# Editing a minibinder against a DUF302 domain-containing protein

The starting design is a 79-residue minibinder that lays the face of a β-sheet, along with nearby loops, against a DUF302 domain-containing protein from Pseudomonadota. Every structure and outcome here is computed, and none comes from a binding measurement.

Target sequence: MTQDLIQVDYAEPSVSEDQCVVRSTLGFHATIDRLKREIETLDMGVIHEINPQMLLERGGYSILGARQILFFHPRYAARLLALDPAAFPEIPLKAVVMEGRDGAITVRCRRVESLFKPYPALQELAAELSEKVGKLFATVS

Starting design: MKYKVFFYIDPYYSEELGERRYRITAAVPPADDEGFGAEQITFDLDEEQMAEFLAKYGLQIKDELDQGKNVLLEVIIDD

Co-folded model of the target and the binder:
Amino acid sequence: MTQDLIQVDYAEPSVSEDQCVVRSTLGFHATIDRLKREIETLDMGVIHEINPQMLLERGGYSILGARQILFFHPRYAARLLALDPAAFPEIPLKAVVMEGRDGAITVRCRRVESLFKPYPALQELAAELSEKVGKLFATVS
Amino acid sequence: MKYKVFFYIDPYYSEELGERRYRITAAVPPADDEGFGAEQITFDLDEEQMAEFLAKYGLQIKDELDQGKNVLLEVIIDD
Repeated sequence: MTQDLIQVDYAEPSVSEDQCVVRSTLGFHATIDRLKREIETLDMGVIHEINPQMLLERGGYSILGARQILFFHPRYAARLLALDPAAFPEIPLKAVVMEGRDGAITVRCRRVESLFKPYPALQELAAELSEKVGKLFATVS
Repeated sequence: MKYKVFFYIDPYYSEELGERRYRITAAVPPADDEGFGAEQITFDLDEEQMAEFLAKYGLQIKDELDQGKNVLLEVIIDD
């Protein structure tokens, strides 16, 4: 039986100006579905979906709903490499959908400007991608 | 040859489709089974597809799924 899972007690989330955070008006899975659809509308693609609940449960821990969605586009990756390949670790972009203790559904990611701050050659690309992420987050809020 | 596959089954109601669905994450762990890392894939099944899935693997978890419980399973596939 799975009755020996350790329930993780969540700390109060910190607030950072280096993150984009919105509260979704949709349920957990509806938020995930909307984000994946709207990523395609914004001329990007979903690369991968990671399920931390599964991984933590295999490790003996229980958490609330959580999914990580990796997304980007080869065109932007090629442009990044042509401008400054040292920034390659900063992509793909990652949006995280989380259920909180109060049942609220949030979507979080790092601000693209913060990710690309060390790379002067990428500032125009950072602004373009940041605008797309802003539009993406608006679709669930 | 035998493969261990983990399935994480997450029952939910799709408001967009107006129906109950099952979001499944599948992973094949490393052969030595000492690591927790594995490549994952995620897909959805409807009610009919879930019934076929349960029958295919001889799984007796319908009551848990009907209660909306998330279920982690380990299945041995003999290929």

At one end of the interface, binder D10, Y12 and R23 gather around target H29, and salt bridges join binder D10, R23 and E16 to target R67, D33 and R37, respectively. In the middle, binder T25 and Q40 hydrogen-bond to target N51. At the other end, binder F6, Y8, F36 and L72 cover a target helix running from Q53 to G59.

Each trial edits the incumbent, the best design so far, and is compared with it.

## Trial 1: D10→E and A27→Q

With D10→E in strand 1 and A27→Q in strand 2, the design is expected to be a stronger binder. The longer E10 keeps the aspartate's contacts with target H29 and R67 and adds a hydrogen bond to target N51. Where A27 only grazed target M54, Q27 rests against it and hydrogen-bonds to target R58. Either gain could outweigh a new close approach between the positive charges of binder R23 and target R67. Both edits are carried forward.

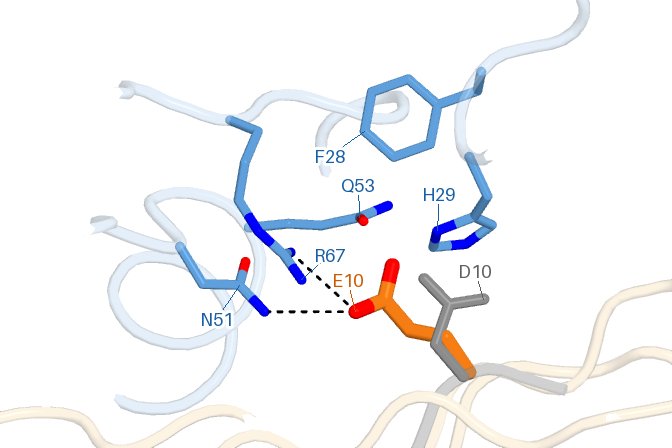
D10→E, with the old side chain gray, the new one orange, and target F28, H29, N51, Q53 and R67 blue. The close-ups each come from a single predicted structure, whose polar contacts are dashed; the description keeps to bonds found in a majority of the models.

## Trial 2: F6→G and E16→D

F6→G in strand 1 and E16→D in a loop give what is expected to be a much weaker binder, with no reliable placement on the target. Glycine removes the ring that lay against target R58 and tends to destabilize strands. Aspartate shortens the side chain that paired with target R37. Either could be responsible, and neither is kept.

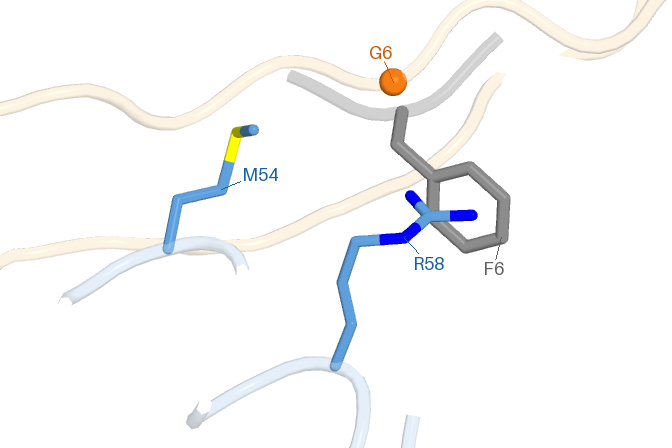
F6→G beside target M54 and R58.

## Trial 3: E39→P, I41→E and D46→N

A stronger binder is expected from E39→P and D46→N in loops, together with I41→E in strand 3. None of these positions touches the target consistently, before or after, although binder E34 gains a backbone hydrogen bond to target R58. Proline may stiffen the intervening loop, but the contacts do not single out a cause. All three edits enter the incumbent.

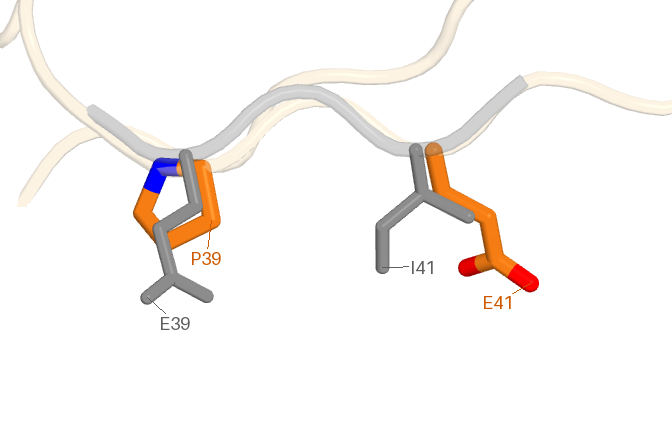
E39→P and I41→E, with no target residue near enough to draw.

## Trial 4: Y8→N, E16→K and E34→R

Combining Y8→N in strand 1 with the loop edits E16→K and E34→R is expected to make a far weaker binder. The complex cannot be modelled with confidence. Y8 lay across target Q53, M54 and E57, hydrogen-bonding to Q53 and E57, a span asparagine is probably too small to cover. The other edits put positive charges where binder E16 met target R37 and binder E34 met target R58, so repulsion may contribute. The incumbent stays.

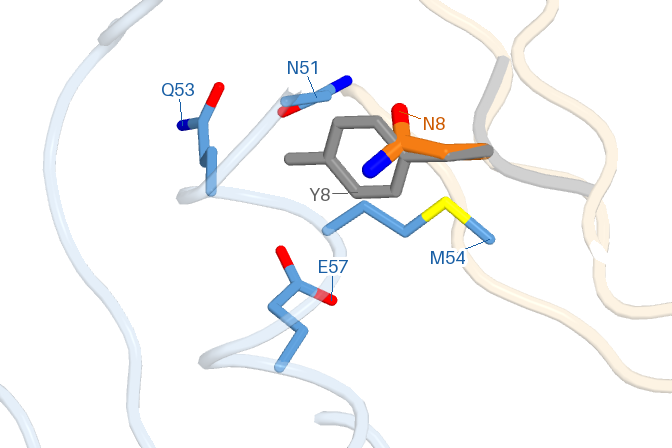
Y8→N overlaid on the earlier design's pose, with target N51, Q53, M54 and E57.

## Trial 5: F6→Y, E10→Q and Q40→A

The variant with F6→Y and E10→Q in strand 1 and Q40→A in a loop is expected to be a much weaker binder. Neutral Q10 hydrogen-bonds to target N51 and Q53, but loses the salt bridge to target R67 and the hydrogen bond to target H29. A40 gives up the bond to the backbone of target N51 and only brushes target H48. Y6 retains contact with target R58 and adds M54, so the polar losses look the likelier cause. All three are discarded.

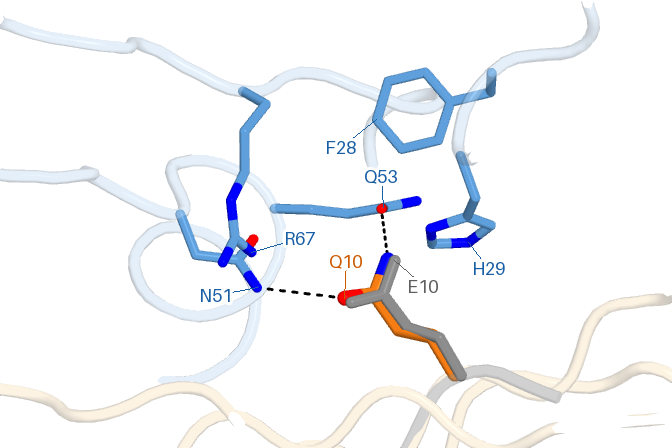
E10→Q among target F28, H29, N51, Q53 and R67.

## Trial 6: N70→I

The loop edit N70→I is expected to yield a weaker binder. Both side chains merely skim target Q53. Elsewhere, binder E10 loses its hydrogen bonds to target H29 and N51, binder D44 approaches the similarly negative target D33, and binder T42 settles against target E49. Asparagine adopts turn geometries that isoleucine resists, so a change in loop shape may shift the interface. N70 stays.

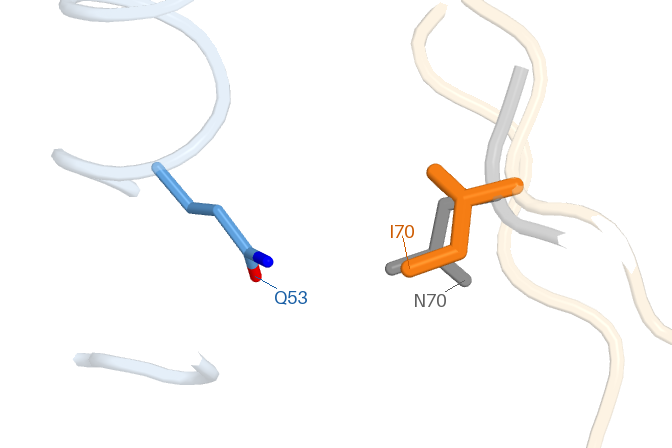
N70→I next to target Q53.

## Trial 7: Y3→R, A26→K and Q27→A

Y3→R in strand 1, with A26→K and Q27→A in strand 2, leaves a design expected to be a weaker binder. Positions 3 and 26 make no lasting target contact in either form. Returning to A27 removes a hydrogen bond to target R58, and binder E34 loses its backbone bond to the same arginine. This fits a useful role for Q27 without isolating it. The edits are dropped.

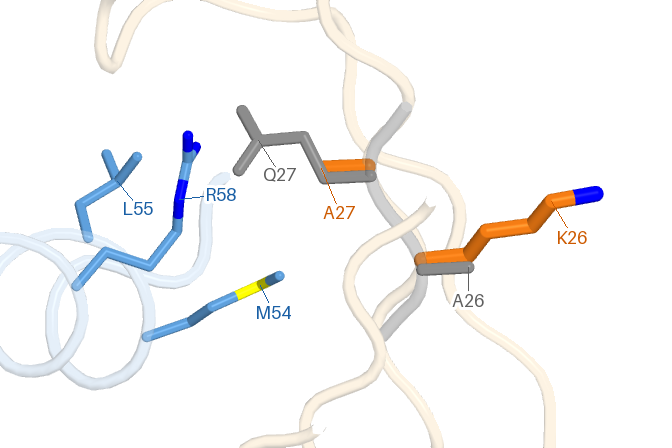
Q27→A and A26→K near target M54, L55 and R58.

## Trial 8: F6→K and Y12→R

Two strand 1 edits, F6→K and Y12→R, are expected to produce a weaker binder. K6 still lies against target R58, but now brings a positive charge to it. R12 keeps the tyrosine's contact with target H29 and adds a salt bridge to target D33, while binder E10 loses its hydrogen bond to H29 and binder R23 stops packing against it. Binder E34 also releases target R58. These costs apparently exceed the value of the salt bridge and some new packing elsewhere, and the incumbent holds.

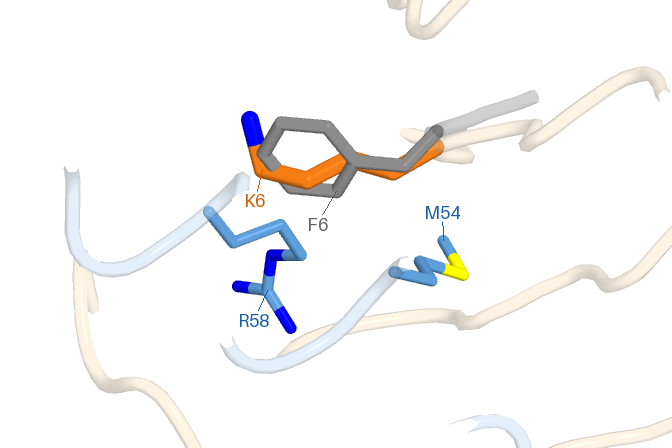
F6→K with target M54 and R58.

## Trial 9: T25→E and Q27→Y

With T25→E and Q27→Y in strand 2, the expectation is a far weaker binder, and no dependable pose emerges. The compact T25 hydrogen-bonded to target N51 and fitted against N51 and M54, a central site that may lack room for a long, charged side chain. Tyrosine also replaces the amide that bonded to target R58 with a bulky ring. Neither edit is retained.

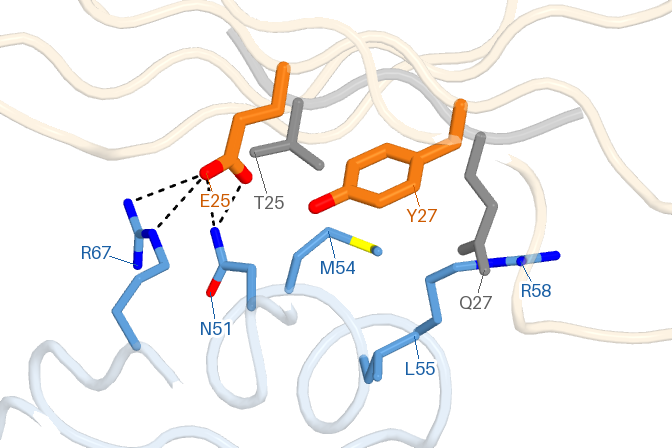
T25→E and Q27→Y facing target N51, M54, L55, R58 and R67.

## Trial 10: P29→Q

P29→Q in strand 2 is expected to make the design a stronger binder. Proline had no consistent target contact, whereas glutamine hydrogen-bonds to target R58, whose guanidinium group is a good donor for an amide oxygen. Binder Q27 also regains its packing against target M54. Together these seem to more than repay the loss of the backbone bond from binder E34 to target R58. This variant becomes the incumbent.

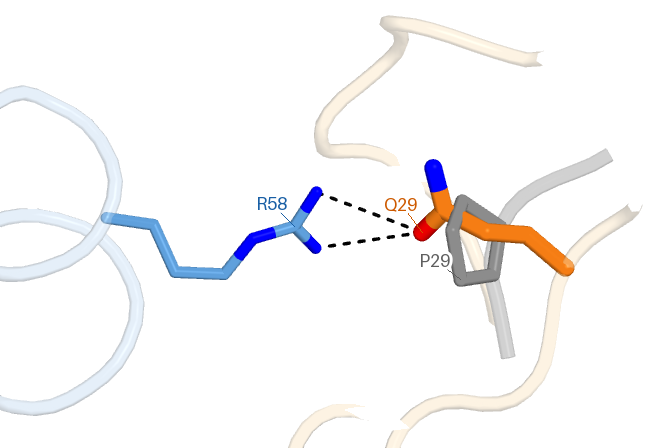
P29→Q alongside target R58.

## Trial 11: G35→Q and L72→H

A much weaker binder is expected when G35→Q in a loop accompanies L72→H in strand 4. G35 made a backbone hydrogen bond to target R58, which Q35 hardly reaches, perhaps because the loop needs glycine's flexibility. The more polar H72 keeps leucine's contacts with target E57 and R58 but loses M54. Binder E10 also loses its bond to target N51. New packing on target L55 and E49 does not appear to compensate, and both edits are set aside.

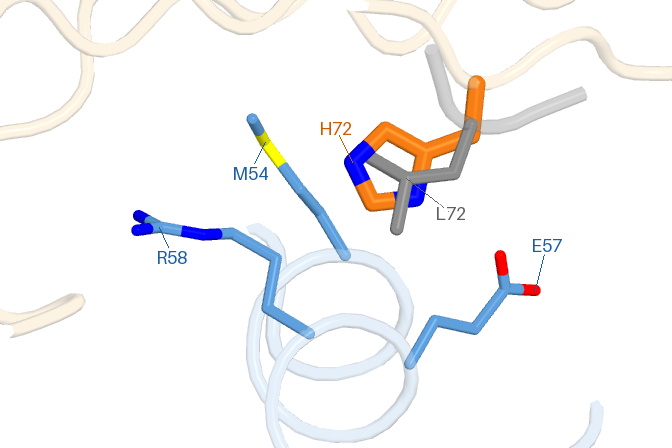
L72→H against target M54, E57 and R58.

## Trial 12: Y8→K, T25→L and L72→Y

Y8→K, T25→L and L72→Y, in strands 1, 2 and 4, add up to what is expected to be a far weaker binder. Its position on the target is uncertain. All three original side chains touched target M54. The edits remove a broad ring, eliminate the hydroxyl that bonded to target N51 and enlarge position 72, so the fit could suffer in several ways. The incumbent is unchanged.

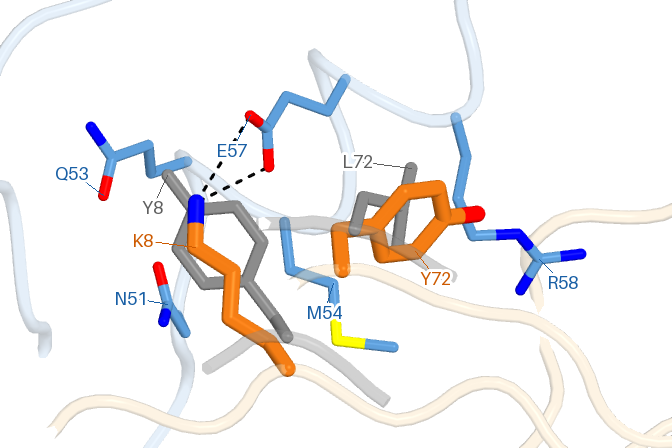
Y8→K and L72→Y with target N51, Q53, M54, E57 and R58.

## Trial 13: S14→N and Q60→H

After S14→N in strand 1 and Q60→H in a loop, the design is expected to bind about as well as the incumbent. Neither position engages the target steadily with either side chain, which probably explains the tolerance. The edits are not adopted.

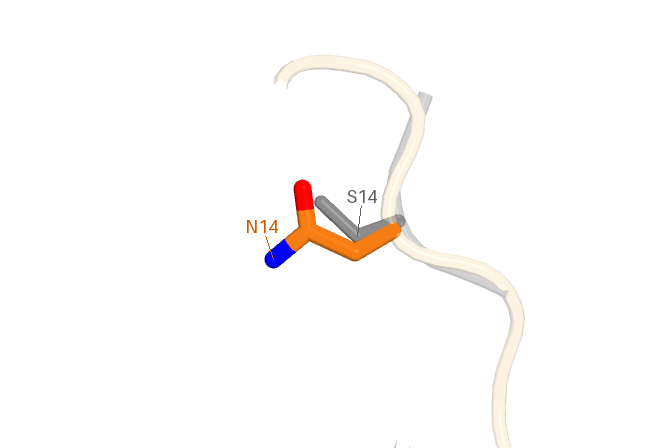
S14→N, with no target residue close enough to show.

## Trial 14: I24→V

I24→V in strand 2 leaves predicted binding essentially unchanged. Although it lies between the contact residues R23 and T25 of the binder, neither side chain has a persistent target contact, and both are β-branched and suited to a strand. I24 remains.

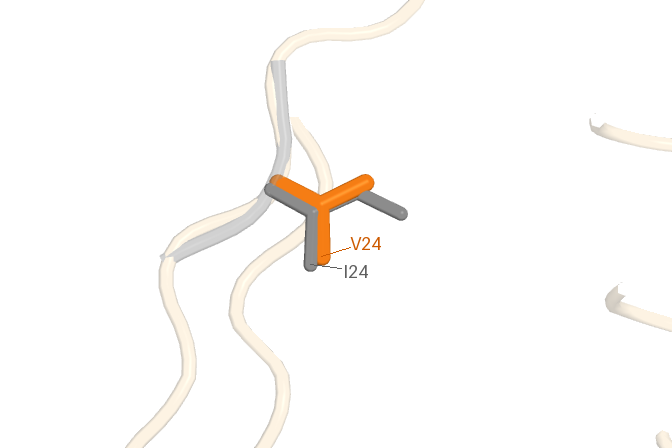
I24→V, with no target residue within drawing range.

## Trial 15: F7→Q and L72→V

Pairing F7→Q in strand 1 with L72→V in strand 4 is expected to give a much weaker binder. The shorter V72 retains target E57 but no longer reaches M54 or R58. Position 7 only grazes target M54 in both designs, though losing its ring could disturb the binder's own fold. Both edits are dropped.

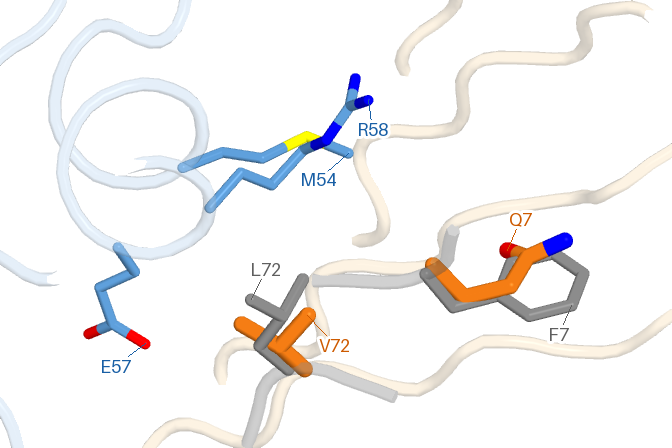
L72→V and F7→Q near target M54, E57 and R58.

## Trial 16: E10→Y and T42→K

The design carrying E10→Y in strand 1 and T42→K in strand 3 is expected to be a far weaker binder. Y10 rests on target F28 and H29 but forfeits the salt bridge to target R67 and the hydrogen bonds to H29 and N51. K42 packs against target E49 and bonds to its backbone, where threonine only brushed E49 and R67. As in trial 5, losing the carboxylate is a plausible cause. Neither edit is kept.

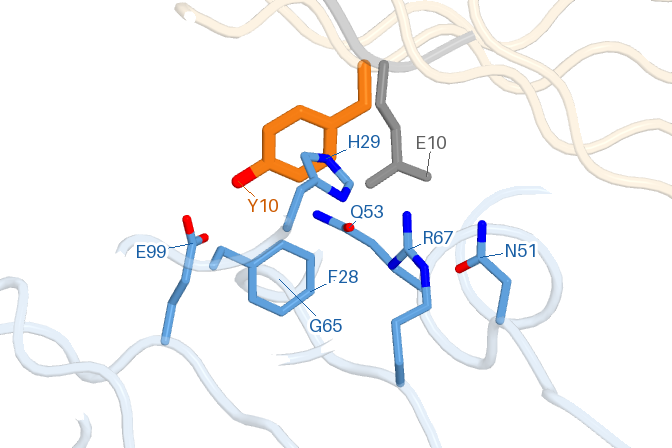
E10→Y among target F28, H29, N51, Q53, G65, R67 and E99.

## The final design

The best design comes from trial 10 and carries D10→E, A27→Q, P29→Q, E39→P, I41→E and D46→N. It is expected to be a much stronger binder than the start, and its interface is modelled with confidence.

Final sequence: MKYKVFFYIEPYYSEELGERRYRITAQVQPADDEGFGAPQETFDLNEEQMAEFLAKYGLQIKDELDQGKNVLLEVIIDD

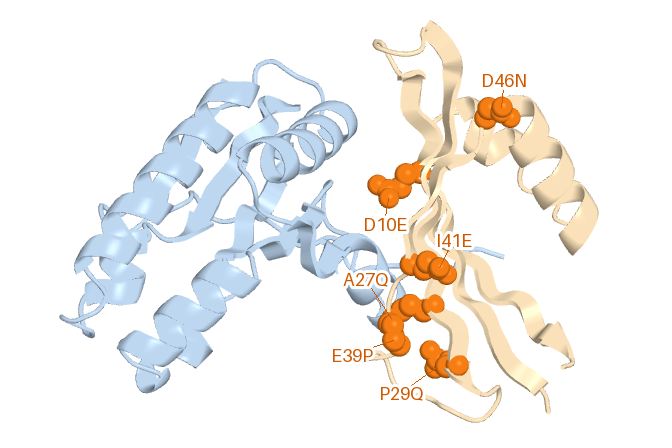
The final complex, with the target pale blue, the binder pale orange and side chains that differ from the start as orange spheres.

## What this target wants from a binder

Around target H29, N51 and R67, the predictions favor a long acidic side chain at binder position 10, supported by Y12 and R23. Binder R23 and E16 complement target D33 and R37, while the small hydroxyl-bearing T25 and the amide of Q40 engage target N51.

Along the target helix bearing M54 and R58, they favor aromatic rings at binder positions 6, 8 and 36 and leucine at 72. Target R58 suits neutral hydrogen-bond acceptors, supplied by binder Q27, Q29 and the backbone of G35.

The predictions argue against removing the charge at binder position 10, placing positive side chains near the target's arginines, enlarging T25, or replacing Y8 or L72, although this evidence comes from combined edits. Residues with little target contact also deserve care: conservative edits at binder positions 14, 24 and 60 are tolerated, but N70→I alone is expected to weaken binding.